Minibinder variants against a Salinicoccus ASCH domain-containing protein

A lone glutamate, held in a strand among valine, tyrosine and leucine, gives this binding site its character. The target is the ASCH domain-containing protein from Salinicoccus, and the binder is a 92-residue minibinder. Structures and outcomes alike are computed, not measured: a model judges each change from the interface it predicts, so real binding remains unknown.

Target sequence: MDIKCVEATLKDDLETYYYPNQLAVWKVTFRTLLFTRKELVVTYGDAVTGNIGIVVDVPDVSSMEADEAKVIPRGISDDAFHEKSREALRKYFIYKRRVWKIPKIECDYVDSFFVPYQVEERTTKSGDTKYYLYEPLSNMYEELKKHKVIKSFVLGEGEIKV
Starting binder sequence: NETREVPFEAGGQDFVLTIERREDSDEDEARVFRVYPDGSEELVASGRAPAEPGGAVSLTVPLDDDPDDDDADKAYVNMVYYSRARFIRFFQ

Backbone model:
């Protein structure tokens, strides 16, 4: 299937899984004591859990073909992400930035993209099997057990029989 | 020193990630604060990342008030220097 994926250098010998994310680009118009100001902000979301953050950076993504069996299904609709992002921006500007009036919050667009993760199986010194999550963007390894969503998809319910 | 704030929500709770570039250092200091409804903040995680492409840090953030519970829900804040930007993820 065709997906938008964050560009990354993958290891050739590892299985790749694709984690769903969402972003939205916003224009926020607000008033301070002396000025009306406009800011561009970006919200990121984990499209499985619904966790979100307010950022300023947009990742480089490209279209690619992915094995559908390796694509983690999303649990958060674009509408749900949009509404949660809008509320987070409203709270941030009202309570942290201390603006004078309710800010004008305009969504430019919402987009979906995937982040690649790879899984490595290792044999321990005692002969047991352990799974590690490799993150291509950071070149970091962590035990797969720490990442419940990815672990469940890879080891338990990654393939649904219909 | 240059400090940047990244507000985020995980598990229905409010946090702020701060990223501080240390003077005369090639590392950034990343700190996560839990933000309470009264506006107070509590440091819950910290770490350092090389301020270069591929530099990264992953912080484990407790989502429950019980620090002794090994089964407590956690969020992972991952910050990666990606080309000319920071890509920050907030996943469990």
């Amino acid at each position: 299937m065709d997906i938008k994926c964050v560009e990354a250098t993958l290891k050739d010998d590892l299985e790749t899984y694709y984690y769903p994310n969402q972003l939205a680009v916003w224009k926020v118009t607000f008033r301070t004591l002396l000025f009306t100001r406009k800011e561009l902000v970006v919200t990121y979301g984990d499209a499985v859990t619904g966790n979100i953050g307010i950022v300023v950076d947009v990742p480089d993504v490209s279209s690619m073909e992915a094995d559908e069996a390796k694509v983690i299904p999303r649990g958060i609709s674009d509408d749900a992400f949009h509404e949660k992002s809008r509320e987070a921006l409203r709270k941030y500007f009202i309570y942290k930035r201390r603006v004078w009036k309710i800010p004008k919050i305009e969504c430019d667009y919402v987009d979906s993209f995937f982040v690649p993760y790879q899984v490595e199986e290792r044999t321990t010194k005692s002969g047991d099997t352990k799974y590690y999550l490799y993150e291509p963007l950071s070149n970091m390894y962590e035990e797969l057990k720490k990442h419940k969503v990815i672990k469940s998809f890879v080891l338990g319910e990654g393939e649904i029989k219909v | 020193n240059e400090t940047r704030e990244v507000p985020f929500e995980a598990g229905g709770q409010d946090f702020v990630l701060t990223i501080e570039r240390r003077e005369d250092s090639d590392e950034d200091e990343a700190r996560v604060f839990r933000v309470y409804p009264d506006g107070s903040e509590e440091l819950v995680a910290s770490g350092r990342a090389p301020a270069e492409p591929g530099g990264a840090v992953s912080l484990t953030v407790p989502l429950d008030d019980d620090p002794d519970d090994d089964d407590a829900d956690k969020a992972y804040v991952n910050m990666v220097y990606y080309s000319r930007a920071r890509f920050i993820r907030f996943f469990q």

That glutamate is the target's E135. Near it lie the target's Y44, V115, Y117 and L137; acidic D57 and D60 sit in a loop, and lysines K91, K96, K146 and K148 add positive charge. In the starting model, the binder's strand 1 pairs backbone to backbone with the target's I52 and I54, while its strand 7 runs past E135. Each variant below is compared with the baseline, the best design so far.

1. Say we engineer R to E at position 89 into the binder, in strand 7. The arginine forms a salt bridge with the target's E135, hydrogen-bonds to Y117 and packs against V115. Gain, loss, or no real change in binding? A large loss, by prediction, so the baseline stays. The model no longer finds a placement it trusts. The likely reason is charge: the mutation sets a second acid facing E135, where repulsion replaces attraction.

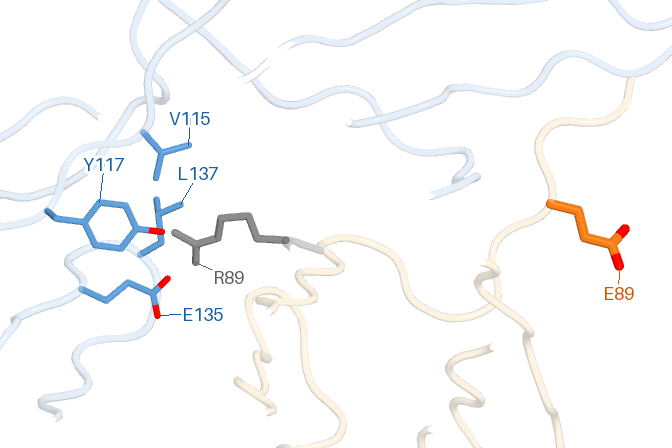
R to E at position 89, old side chain gray and new one orange, laid onto the earlier design's pose beside the target's V115, Y117, E135 and L137 in blue. The close-ups each come from a single predicted structure, whose polar contacts are dashed; a bond that most other predictions lack is treated as absent in the text.

2. What does A to G at position 10 do to the binder's affinity for the target? This strand 1 alanine rests its small side chain against the target's N51. The mutation is predicted to lower affinity greatly, and the baseline is kept. Again no reliable pose emerges. Glycine has no side chain to offer N51 and makes the backbone more flexible, which may unsettle the strand.

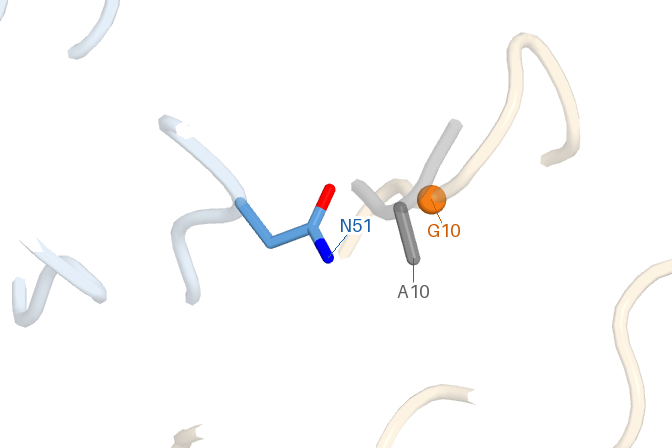
A to G at position 10, with the target's N51.

3. Does F to Q at position 90 tend to improve or spoil binding to the target? In strand 7, the phenylalanine packs against the target's G53. The mutation tends to spoil it, with a steep predicted drop, and the baseline does not move. The model cannot place this variant with confidence. Swapping a large aromatic ring for a polar amide probably costs hydrophobic contact.

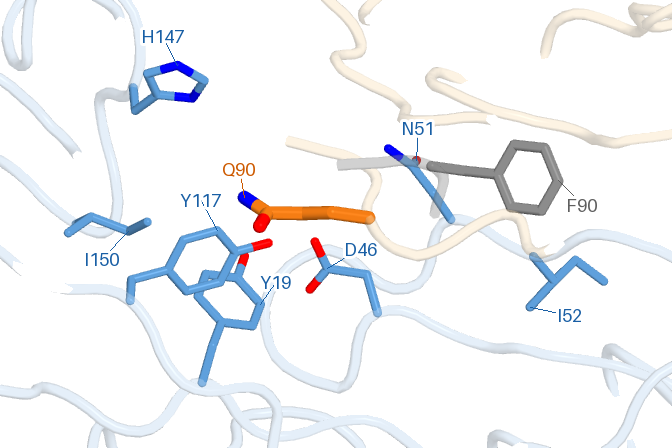
F to Q at position 90, laid onto the earlier design's pose, with the target's N51, I52, Y117 and H147 among the residues drawn.

4. Say we engineer R to D at position 4 and E to A at position 9, both in strand 1. R4 only grazes the target's V56; E9 makes a salt bridge with K84 and pairs through its backbone with I52. Gain, loss, or no real change? No real change is predicted, and the baseline is retained. D4 has no steady contact, while A9 keeps the backbone pairing but gives up K84. Elsewhere, the binder's Y82 side chain gains a hydrogen bond to the backbone of the target's V58, which may offset the lost salt bridge.

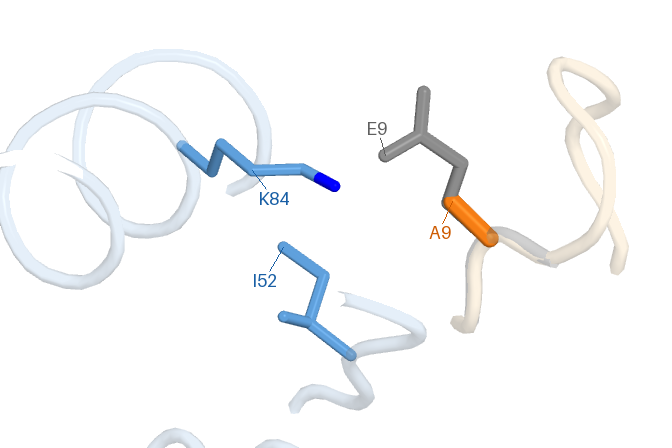
E to A at position 9, with the target's I52 and K84.

5. What do Y to I at position 76 and F to R at position 90 do to affinity when made together? Y76, in strand 6, packs on the target's K146 and its side chain hydrogen-bonds to that residue's backbone; F90 packs on G53. The pair is predicted to lower affinity severely, so the baseline holds. No dependable pose results, and the two effects cannot be separated. Isoleucine cannot make the tyrosine's side-chain hydrogen bond, which may be part of the cost.

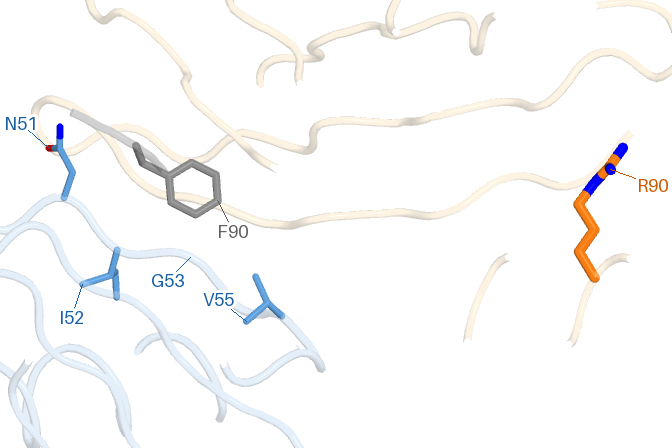
F to R at position 90, laid onto the earlier design's pose, with the target's N51, I52, G53 and V55.

6. Do N to A at position 78 and S to V at position 83 tend to improve or spoil binding? Both sit in strand 6 and touch the target only lightly, N78 near E135 and S138, S83 near D60. They tend to spoil it, and the predicted loss is large; the baseline stands. The model loses its grip on the pose. Such slight original contacts do not explain so big a fall, and the pair leaves the responsible mutation unknown.

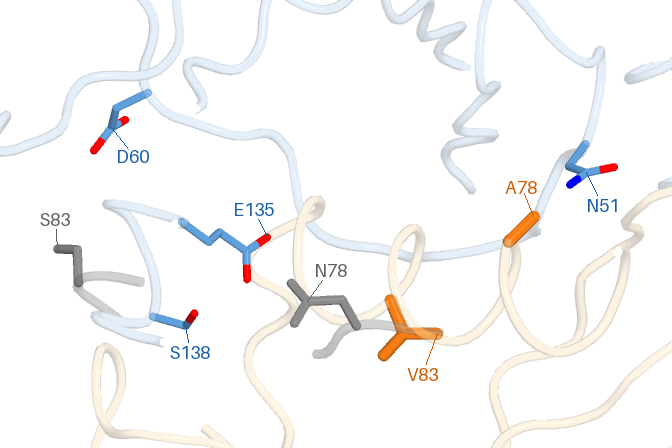
N to A at position 78 and S to V at position 83, laid onto the earlier design's pose, with the target's N51, D60, E135 and S138.

7. Say we engineer E to I at position 9 and R to V at position 89. E9 pairs with the target's I52 through its backbone and bridges to K84; R89 holds E135 and Y117. Gain, loss, or no real change? A predicted gain, and this variant becomes the baseline. I9 keeps the backbone pairing and packs on A88, while V89 only brushes Y44 and V55. The whole pose shifts: the binder's R86 now forms salt bridges with D57 and D60, though S58 loses its hydrogen bond to E142. Those new charge pairs may help repay the loss at E135, but neither mutation can be credited alone.

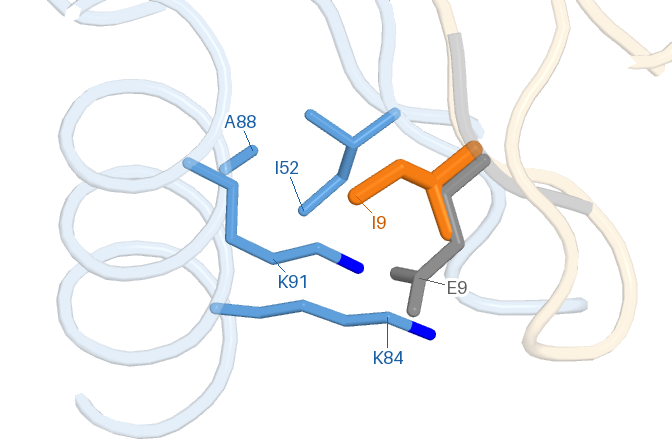
E to I at position 9, with the target's I52, K84, A88 and K91.

8. What do V to Y at position 6 and F to I at position 91 do to affinity? V6 lightly touches the target's I54 and V55; F91 packs on Y44, G53 and V55. Together they are predicted to lower it, and the baseline remains. Y6 packs on V56, but I91 keeps only Y44, and the binder's Q92 loses its hydrogen bond to H147. Isoleucine is smaller than phenylalanine and not aromatic, so it may cover this patch less well, though the result belongs to the pair.

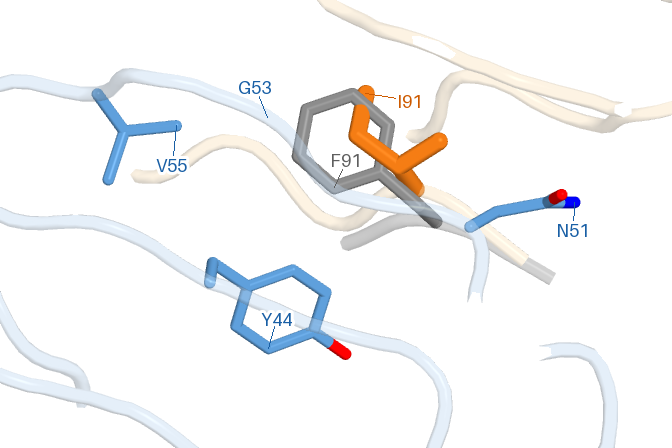
F to I at position 91, with the target's Y44, N51, G53 and V55.

9. Do V to W at position 6 and R to H at position 86 tend to improve or spoil binding? V6 is still a light contact near I54 and V55. R86 packs on the target's D57, forms salt bridges with D57 and D60, and hydrogen-bonds to the backbone of V58. The pair tends to spoil binding, with a large predicted loss, and is not carried forward. W6 packs on V55, but H86 barely meets D57. Histidine is shorter and usually less positively charged, a plausible reason for the lost acid contacts.

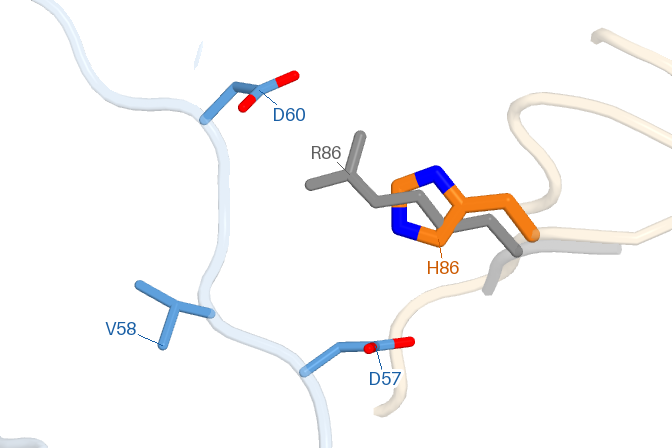
R to H at position 86, with the target's D57, V58 and D60.

10. Say we engineer V to A at position 57 and F to Q at position 87. In the current pose V57 just reaches the target's M140, and F87 just reaches D57. Gain, loss, or no real change? A gain is predicted, and the variant becomes the new baseline. A57 has no steady contact and Q87 still only skims D57. The binder's F90 now packs on Y44, while R86 no longer packs on D57. These small shifts do not clearly explain the improvement, nor show which mutation matters.

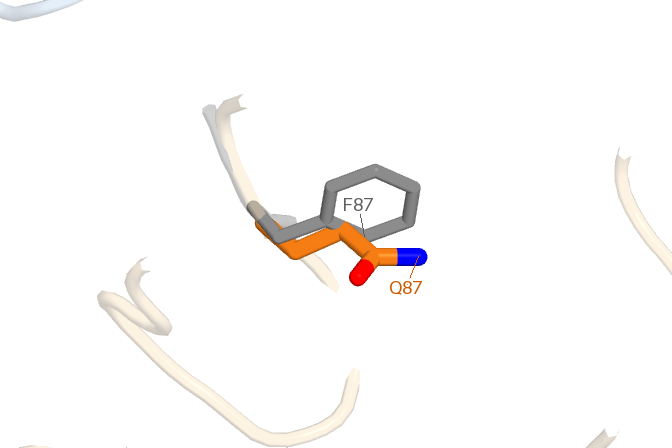
F to Q at position 87, where no target residue is close enough to be drawn.

11. What does F to R at position 90 do to affinity in this baseline, where the phenylalanine packs on the target's Y44, P59 and L137? It is predicted to raise it, and R90 is carried forward. The arginine packs on Y44, V115 and L137, hydrogen-bonds to Y117 and forms a salt bridge with E135. F91 loses its packing on Y44, and Q92 its hydrogen bond to H147. Pairing E135 with a positive charge again, now from position 90, probably outweighs those losses.

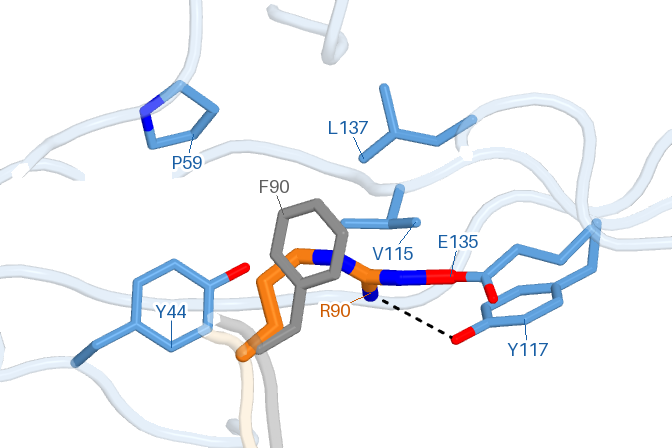
F to R at position 90, with the target's Y44, P59, V115, Y117, E135 and L137.

12. Do S to A at position 58 and N to H at position 78 tend to improve or spoil binding? S58, in strand 5, packs on the target's M140; N78 lightly touches Y117 and E135. They tend to spoil it, by prediction, and the baseline stays. A58 still packs on M140, and H78 gains packing on Y117, M140 and H147 plus a hydrogen bond to Y117. Yet Y76 loses its hydrogen bond to the backbone of K146, and D71's backbone loses its own to K148. The bulkier histidine may disturb these neighbors.

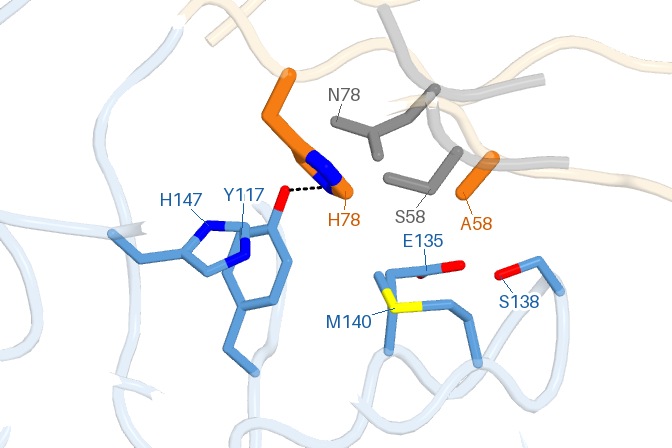
S to A at position 58 and N to H at position 78, the old binder laid onto the new pose, with the target's Y117, E135, S138, M140 and H147.

13. Say we engineer Y to R at position 36, in strand 3, where the tyrosine has no steady contact with the target. Gain, loss, or no real change? A large loss is predicted, and the baseline is unchanged. R36 makes no steady contact either, but the binder's Y82 loses its packing on P59 and D60 and its hydrogen bond to the backbone of D60. The effect seems indirect, and the contacts do not show how it travels.

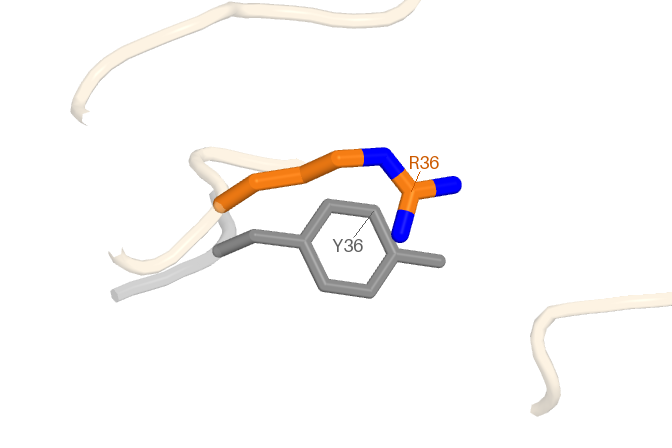
Y to R at position 36, where no target residue is close enough to be drawn.

14. What does R to G at position 86 do to affinity? The arginine packs on the target's D57, forms a salt bridge with D60 and hydrogen-bonds to the backbone of V58. The mutation is predicted to lower affinity sharply, so R86 is kept. G86 hardly meets D57, Y82 loses its contacts with D60, and I88 stops packing on D57. Removing a positive side chain beside two acids is the likely cause.

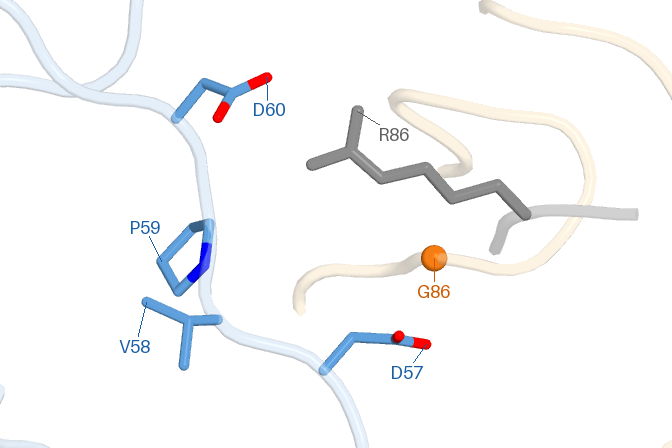
R to G at position 86, with the target's D57, V58, P59 and D60.

15. Do N to H at position 78 and V to T at position 80 tend to improve or spoil binding? N78 brushes the target's Y117 and E135, while V80 packs on L137 and S138. They tend to spoil it, by prediction, and the baseline is kept. H78 hydrogen-bonds to E135, but T80 merely touches L137, and Y82 loses P59 and its hydrogen bond to the backbone of D60. Threonine is more polar than valine, which may suit L137 less well.

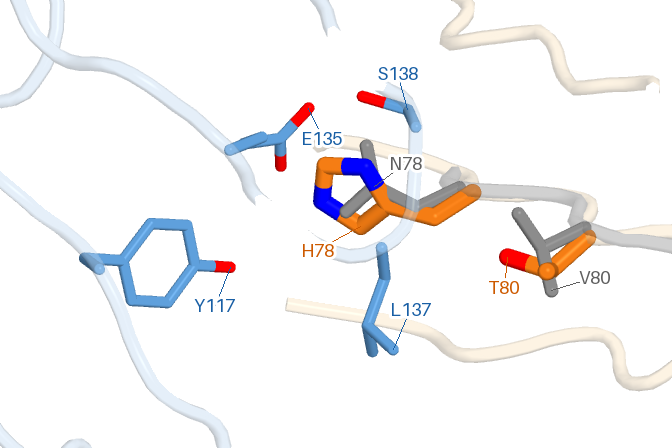
N to H at position 78 and V to T at position 80, with the target's Y117, E135, L137 and S138.

The overall best is therefore the variant with I9, A57, Q87, V89 and R90, predicted to be far better than the starting design.

Final binder sequence: NETREVPFIAGGQDFVLTIERREDSDEDEARVFRVYPDGSEELVASGRAPAEPGGAASLTVPLDDDPDDDDADKAYVNMVYYSRARQIVRFQ

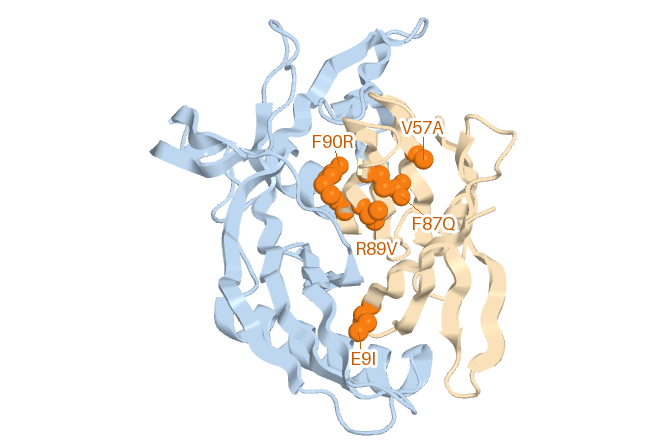
The whole final complex, target pale blue and binder pale orange, with side chains that differ from the start as orange spheres.

What does this target want from a binder? The predictions favor a positive charge for E135, with polar reach to Y117. R90 supplies both in the final pose, but arginine at 90 is no universal answer: alongside Y76I in the starting pose, it fails. An acid at position 89 is best avoided in that starting pose. Near D57 and D60, the predictions favor keeping R86; glycine alone costs much, and histidine does too, though alongside another mutation.

Along strand 1, they favor backbone pairing with I52 and I54 and a small alanine, not glycine, at position 10 beside N51. Position 9 seems able to do without its salt bridge to K84, and isoleucine there belongs to a winning pair. The hydrophobic patch around G53 and V55 appears to suit an aromatic F91, and L137 a nonpolar V80, but both lessons come from paired mutations. Y76 and Y82 offer side-chain hydrogen bonds to the target's backbone that look worth protecting, while acids such as E5, D14, E41 and D73 answer its lysines. Finally, changes at N78 deserve caution, since every variant there loses in company, and so does Y36, which matters in the model without steadily touching the target.